# Side-chain replacements in a nanobody against a Streptomyces nucleotidyltransferase domain protein

The target is a polymerase beta nucleotidyltransferase domain-containing protein from Streptomyces.

Target sequence: MPYVEQILDQVLTCCSVNLTEVQLHVFGSAIKPDNRQPKDVDILLVYREGNLSLAHDICDRIRSLVTYPPIDILALSLEEERETNFIEGVNAKRFWPSEDAAN

Starting nanobody (VHH), numbered sequentially along the chain: QLQLVESGGGLVQAGGSMRLSCAASRNVRLFLMGWHRQAPGKQRELVAKIIVYVTVYADSVKGRFTISRDNTKNTVYLQMNSLKVEDTAVYYCAARGTNEVEFYWGQGTQVTVSS

The two are predicted to dock like this:
Amino acid sequence: MPYVEQILDQVLTCCSVNLTEVQLHVFGSAIKPDNRQPKDVDILLVYREGNLSLAHDICDRIRSLVTYPPIDILALSLEEERETNFIEGVNAKRFWPSEDAAN
Amino acid sequence: QLQLVESGGGLVQAGGSMRLSCAASRNVRLFLMGWHRQAPGKQRELVAKIIVYVTVYADSVKGRFTISRDNTKNTVYLQMNSLKVEDTAVYYCAARGTNEVEFYWGQGTQVTVSS
């Protein structure tokens, strides 16, 4: 999925300073195996309680800086994610923090 | 600002079915949408919620109630089957956007289940 990976890299680049307190996942049509150029990209941002203002700022930066394809962003707190199990429910794939990040 | 308007409530016999609707004043595709209810003398409780297509139900309604949505109409539904007298309550639609702390609430619709 080189096209989608380029979009996700743009997202990470535009927000790199602020990403230490959030997790980012991709879901929807962008993670389907044969969808090389999805018409939109759905992103899940997960944040800790108390960081809603930071999450809001990150979402606004992504929307303003990554304008094509259309980016749809859902933000959930850790508690909301635990209550809904949304990541599992939509088979969302984490792209930040990276899976192989050193401790 | 988001406005929510519930409809579809009323009187129904036990064992019957009823469908509630919640019309939103704008696009709610990525909102956390839900139904809560409040019986007389009790605290308001979650009945069902939906985020995109992921659903969560209270144990007391699992298998009997179904939450669904139609994003082209900005509407969320609660299909209630096998109704019991204990389901009698005011039912409220609730919504919260991705960047918000507060929930928006509808005015509520009365559901009365008679034996």

All structures are computed, and each effect on binding reflects how a structure prediction model judges the interface, with nothing measured experimentally.

## Round 1: K49D

The K49D variant shows greatly reduced predicted binding compared with the starting design. Lys49, in the binder's CDR2, forms a salt bridge with Glu83 on a target helix. With aspartate there, the model finds no reliable arrangement of the complex. The replacement shortens the side chain and reverses its charge, which probably turns an attraction into a repulsion. The starting sequence remains the working design.

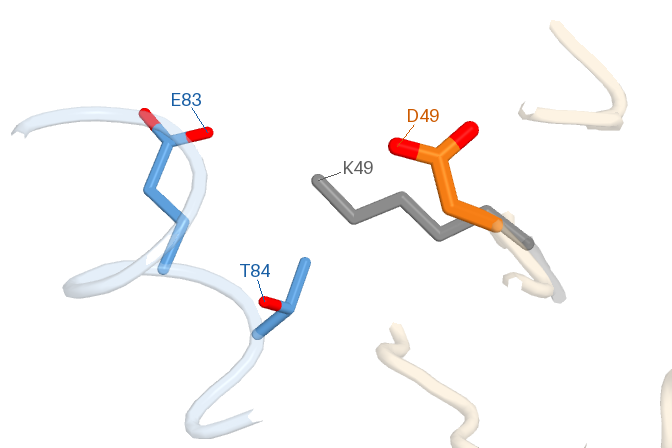
K49D near target Glu83 and Thr84, with the old side chain in gray, the new one in orange and target residues in blue. Throughout, dashed lines are the polar contacts of just the one model drawn; the text follows the consensus of the predictions, so the two can differ.

## Round 2: L30R

Relative to the working design, L30R is predicted to be detrimental to binding. Leu30 in CDR1 rests against Asp72 on a target strand, whereas the arginine variant cannot be placed with confidence. An arginine beside an aspartate might seem attractive, but binder Arg29 already pairs with that residue, and another long, positive side chain may crowd the site. Leucine is kept.

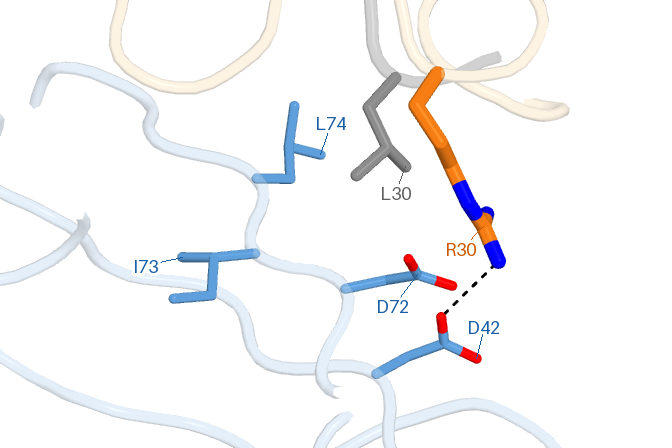
L30R beside target Asp42, Asp72, Ile73 and Leu74.

## Round 3: I51V/N99S

In this binder, I51V/N99S boosts predicted binding. Ile51 in CDR2 sits against a largely hydrophobic patch of target Leu74, Leu76, Thr84 and Phe86. Valine, one carbon smaller, gives up Leu76 and keeps the rest. In CDR3, Asn99 only grazes target His56, Cys59, Asp60 and Arg63, while serine settles against His56. Binder Thr98 also loses its hydrogen bond to the backbone of target Ala75.

Smaller side chains may let the loops seat more comfortably, but the contacts do not clearly explain the gain, and neither replacement can be credited alone. Both enter the working design.

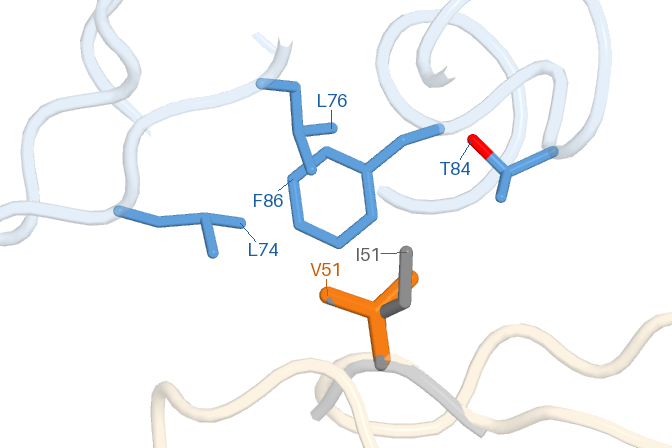
I51V among target Leu74, Leu76, Thr84 and Phe86.

## Round 4: V56T/T98L

If V56T/T98L is made, the nanobody is expected to bind the target far worse. In the working design, Val56 of CDR2 touches target Thr84, and Thr98 of CDR3 lies against target Ala75 while hydrogen bonding to the backbone of Ile73. The variant yields no dependable pose. One replacement adds a hydroxyl group and the other removes one, and this round cannot separate their effects. Neither is retained.

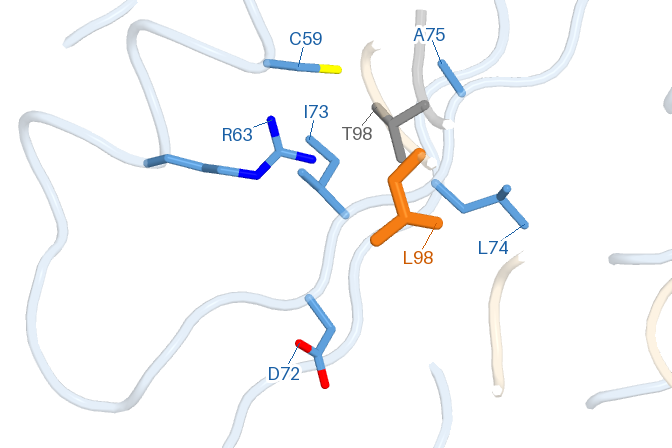
T98L with target Cys59, Arg63 and Asp72 through Ala75.

## Round 5: T98L

Our model suggests that T98L alone severely hinders recognition of the target. The binding mode again becomes uncertain. Leucine has no hydroxyl to reproduce the hydrogen bond from binder Thr98 to the backbone of target Ile73, and its bulk may fit poorly against that strand. This replacement is enough to account for a loss like that in round 4, leaving the effect of V56T unknown. The working design keeps Thr98.

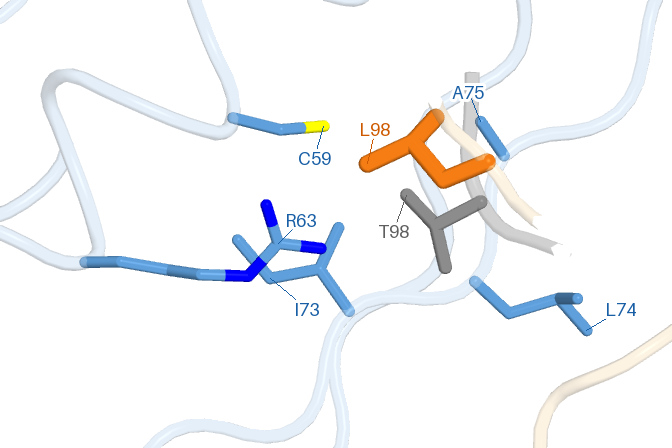
T98L near target Cys59, Arg63, Ile73, Leu74 and Ala75.

## Round 6: L30F/V56W

Once L30F/V56W is in the sequence, predicted affinity is much lower. Binder Leu30 lies along target Asp72, Ile73 and Leu74 in the working design, and binder Val56 meets target Thr84. With aromatic rings at both positions, no trustworthy complex emerges. Crowding at either site is plausible, although the pair does not show which matters more. Both replacements are discarded.

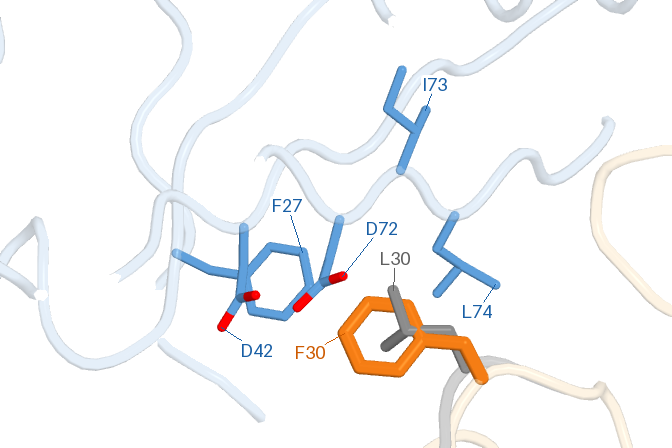
L30F with target Phe27, Asp42, Asp72, Ile73 and Leu74.

## Round 7: R96L

The R96L variant shows sharply reduced binding in the prediction. Arg96 in CDR3 forms a salt bridge with target Glu80 and a hydrogen bond to the backbone of target Ala75, engaging a helix and a strand at once. The leucine variant has no well-defined position on the target. A hydrocarbon side chain can supply neither interaction, which probably explains the loss, and arginine stays.

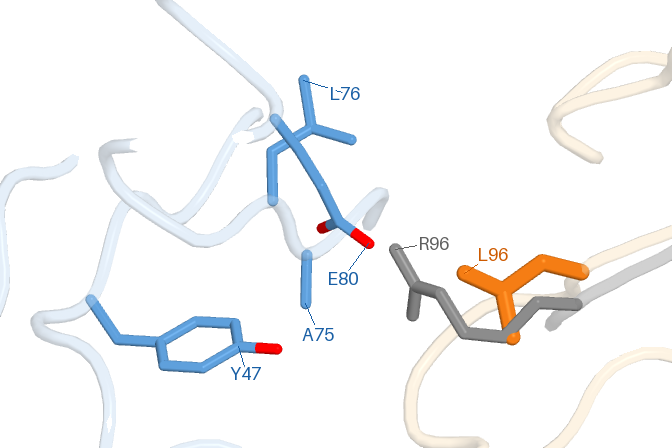
R96L near target Tyr47, Ala75, Leu76 and Glu80.

## Round 8: R29H

R29H is predicted to be detrimental to binding relative to the working design. Arg29 in CDR1 forms salt bridges with Asp42 and Asp72, both on target strands. With histidine, the model is unsure how the proteins meet. Histidine is shorter and mostly uncharged at neutral pH, so it is probably a poor partner for this acidic cluster. The replacement is dropped.

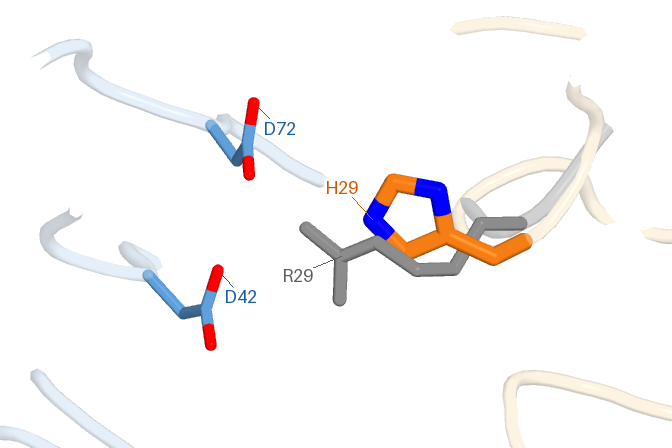
R29H beside target Asp42 and Asp72.

## Round 9: R96W/V101R

In this binder, R96W/V101R reduces modelled binding. Within CDR3, Trp96 rests on target Leu52 and gives up the arginine's links to target Glu80 and Ala75. Binder Arg101 keeps the valine's contact with Leu52, packs against and hydrogen bonds to target His56, and forms a salt bridge with target Asp57. Elsewhere, binder Leu30 loses its contact with target Ile73, and binder Thr98 loses its hydrogen bond to that residue's backbone.

The new interactions apparently fail to repay those lost at Glu80 and along the strand, though the replacements cannot be judged separately. The working design is unchanged.

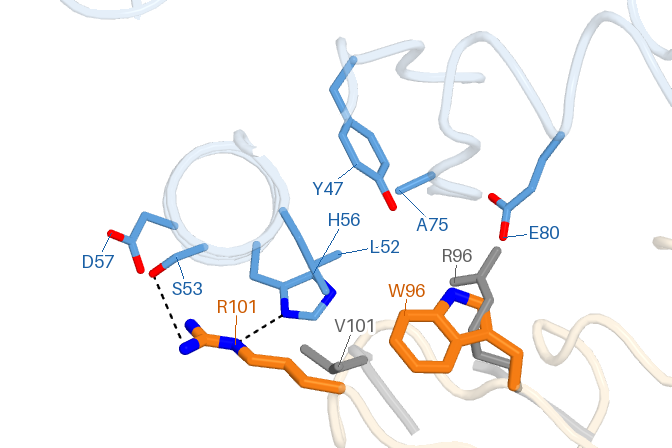
R96W/V101R with target Tyr47, Leu52, His56, Asp57, Ala75 and Glu80.

## Round 10: R96Y

If R96Y is made, the nanobody is predicted to bind much worse. The contacts of binder Arg96 with target Glu80 and Ala75 give way to a complex that cannot be modelled reliably. Tyrosine can donate a hydrogen bond but carries no positive charge. Together with R96L, this suggests that the site needs arginine's charge and geometry more than bulk. Arginine is retained.

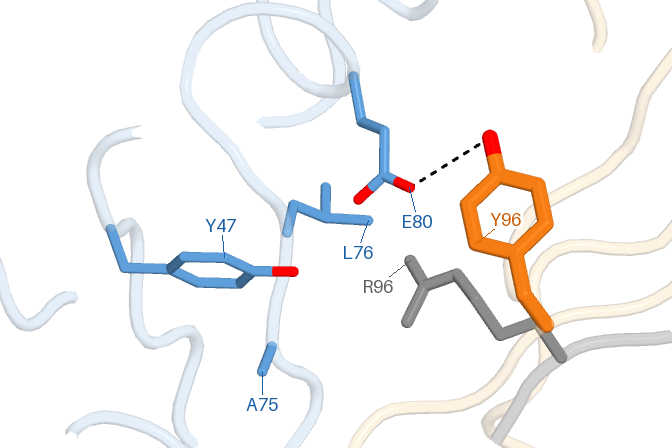
R96Y near target Tyr47, Ala75, Leu76 and Glu80.

## Round 11: L30F

Our model suggests that L30F hinders recognition of the target. Binder Phe30 preserves the leucine's contacts with target Asp72, Ile73 and Leu74 and also reaches target Phe27 and Asp42. These contacts do not explain the decline, although a ring may be unwelcome so close to the acidic cluster. The loss is milder than with L30F/V56W, implying that V56W adds a penalty in that pair. The working design keeps leucine.

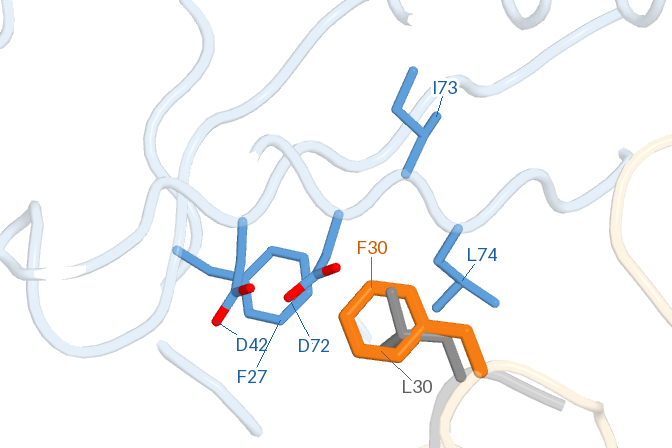
L30F among target Phe27, Asp42, Asp72, Ile73 and Leu74.

## Round 12: R29F

Once R29F is in the sequence, affinity is expected to be far lower. Phenylalanine cannot form the salt bridges that binder Arg29 makes with target Asp42 and Asp72, and the variant has no convincing docked position. As with histidine, the likely cause is the removal of a positive charge from an acidic site, here perhaps aggravated by a wholly nonpolar ring. The replacement is not adopted.

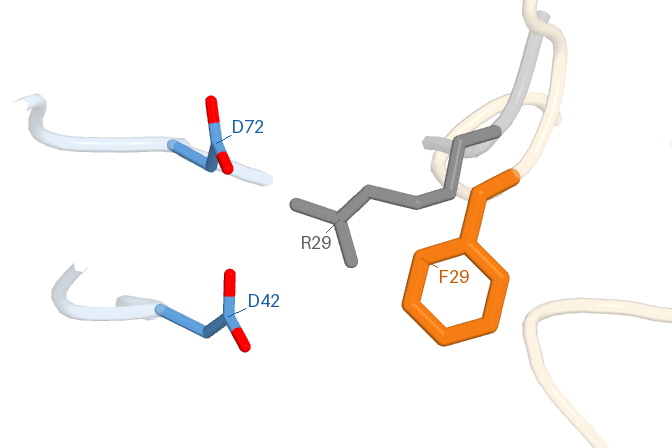
R29F beside target Asp42 and Asp72.

## Round 13: V56K

The V56K variant shows reduced computed binding. Binder Val56 packs against target Thr84, whereas lysine instead hydrogen bonds to the backbone of target Glu83, without forming a salt bridge. A hydrogen bond that must compete with water may be worth less than the compact packing it replaces. Valine remains in the working design.

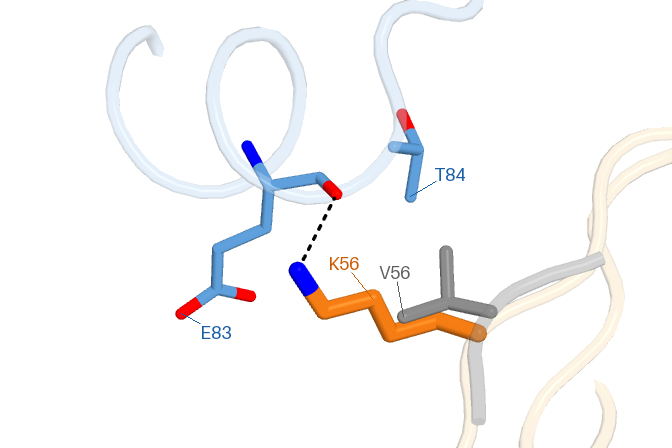
V56K near target Glu83 and Thr84.

## Round 14: V101F

Relative to the working design, V101F is predicted to be highly beneficial for binding. Val101 in CDR3 reaches only target Leu52. Phenylalanine spreads across Leu52, Ala55, His56 and Cys59 on a target helix and Tyr47 and Ala75 on target strands. Binder Arg29 also gains a salt bridge with Asp40 in a target loop.

The ring appears to fill a mostly hydrophobic pocket between helix and sheet that valine is too short to occupy. V101F is carried forward alongside I51V/N99S.

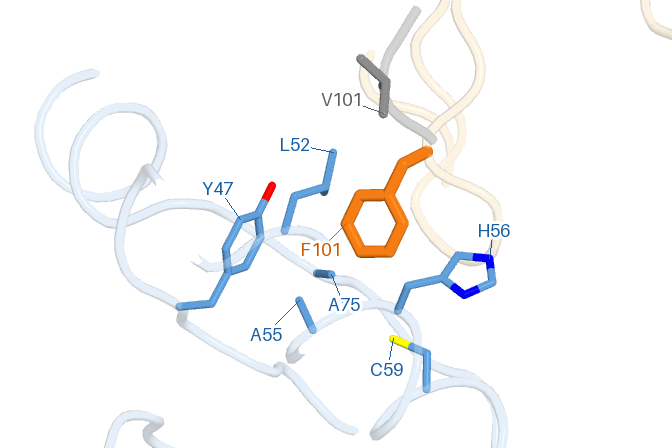
V101F, with the old binder laid onto the new pose, among target Tyr47, Leu52, Ala55, His56, Cys59 and Ala75.

## Round 15: V56Q/F101L

In this binder, V56Q/F101L strongly reduces predicted binding. Binder Gln56 trades the valine's packing on target Thr84 for contact with target Glu83 and hydrogen bonds to the backbones of both residues. Binder Leu101 merely brushes target Leu52, and the salt bridge between binder Arg29 and target Asp40 disappears. The vacated pocket is a likely cause in light of round 14, but V56Q may contribute. Neither replacement is kept.

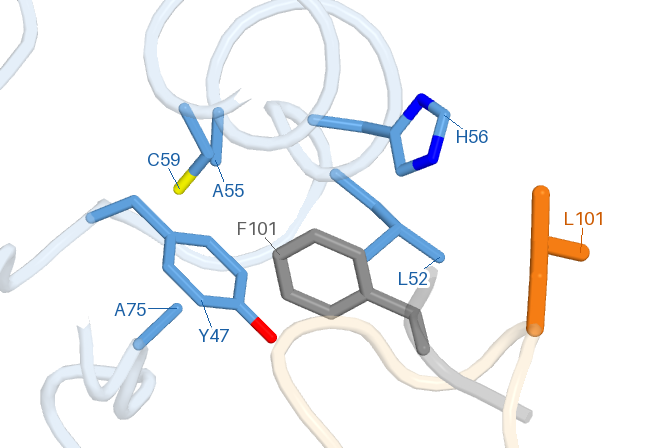
F101L with target Tyr47, Leu52, Ala55, His56, Cys59 and Ala75.

## Round 16: V54I

If V54I is made, the nanobody is expected to bind better. Val54 in CDR2 lies on a helical surface formed by target Thr84, Phe86 and Gly89. Isoleucine holds these contacts and extends to target Val90. In CDR3, Thr98 gains contact with target Cys59, and the backbone of binder Ser99 hydrogen bonds to target His56. The extra carbon probably improves hydrophobic coverage while preserving the branched shape. V54I joins the working design.

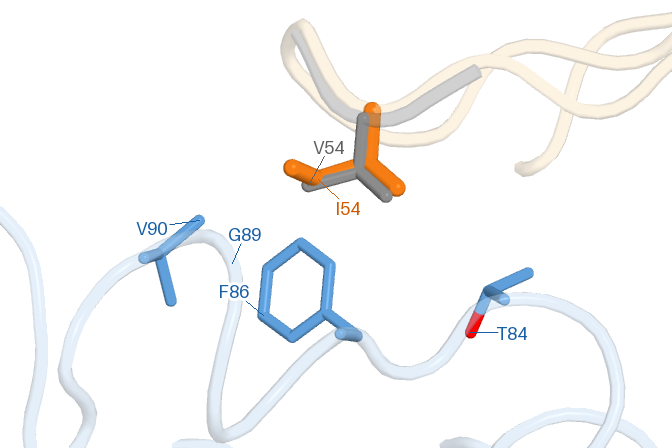
V54I against target Thr84, Phe86, Gly89 and Val90.

## Round 17: I54H/F101I

Our model suggests that I54H/F101I greatly hinders recognition of the target. Binder Ile54 covers the surface around target Phe86, and binder Phe101 fills the pocket beside target Tyr47. With both replaced, the nanobody's placement is uncertain. Histidine brings polarity to a largely nonpolar patch, and isoleucine lacks the reach of the phenyl ring, so either could be responsible. The pair is rejected.

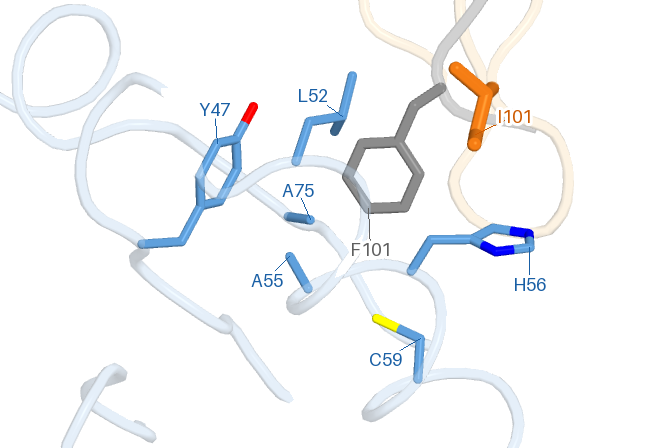
F101I with target Tyr47, Leu52, Ala55, His56, Cys59 and Ala75.

## The I51V/V54I/N99S/V101F design

The best design of the series carries I51V/V54I/N99S/V101F. Its interface is modelled with confidence, and its predicted binding is far better than that of the starting nanobody.

Final sequence: QLQLVESGGGLVQAGGSMRLSCAASRNVRLFLMGWHRQAPGKQRELVAKIVVYITVYADSVKGRFTISRDNTKNTVYLQMNSLKVEDTAVYYCAARGTSEFEFYWGQGTQVTVSS

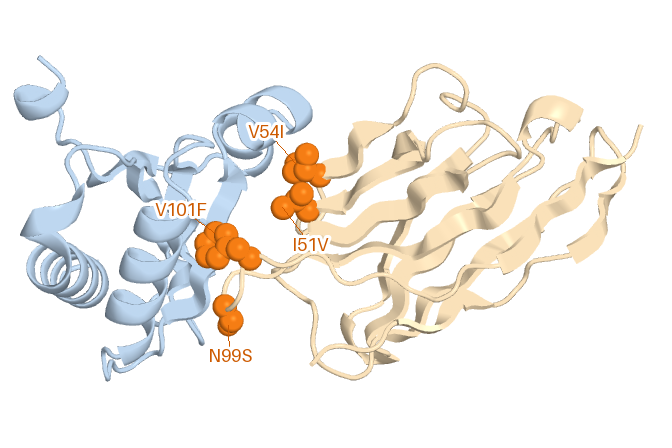
The final complex, with the target in pale blue, the binder in pale orange and side chains that differ from the start as orange spheres.

## What the target wants from a binder

The predictions favor positive side chains opposite the target's acidic residues. Binder Arg29 pairs with target Asp40, Asp42 and Asp72, binder Lys49 with target Glu83, and binder Arg96 with target Glu80. Every variant that removes one of these charges fares worse. Extra positive charge is not helpful in itself, as L30R and V56K indicate.

They also favor nonpolar side chains sized to each site. Phenylalanine at binder position 101 suits the pocket lined by target Tyr47, Leu52, Ala55, His56, Cys59 and Ala75. The surface around target Phe86 and Val90 is covered by binder Val51, Val52, Tyr53 and Ile54, with isoleucine preferred to valine at position 54. Elsewhere on the binder, the preferred residues are modest in size: leucine at 30, valine at 56 and the small, polar threonine at 98. Binder Val51 and Ser99 are supported only as a pair.

The changes to avoid in the binder, according to these predictions, are neutralizing or reversing its salt-bridging residues, enlarging the side chains at 30, 56 or 98, and exchanging the ring at 101 for a smaller aliphatic group.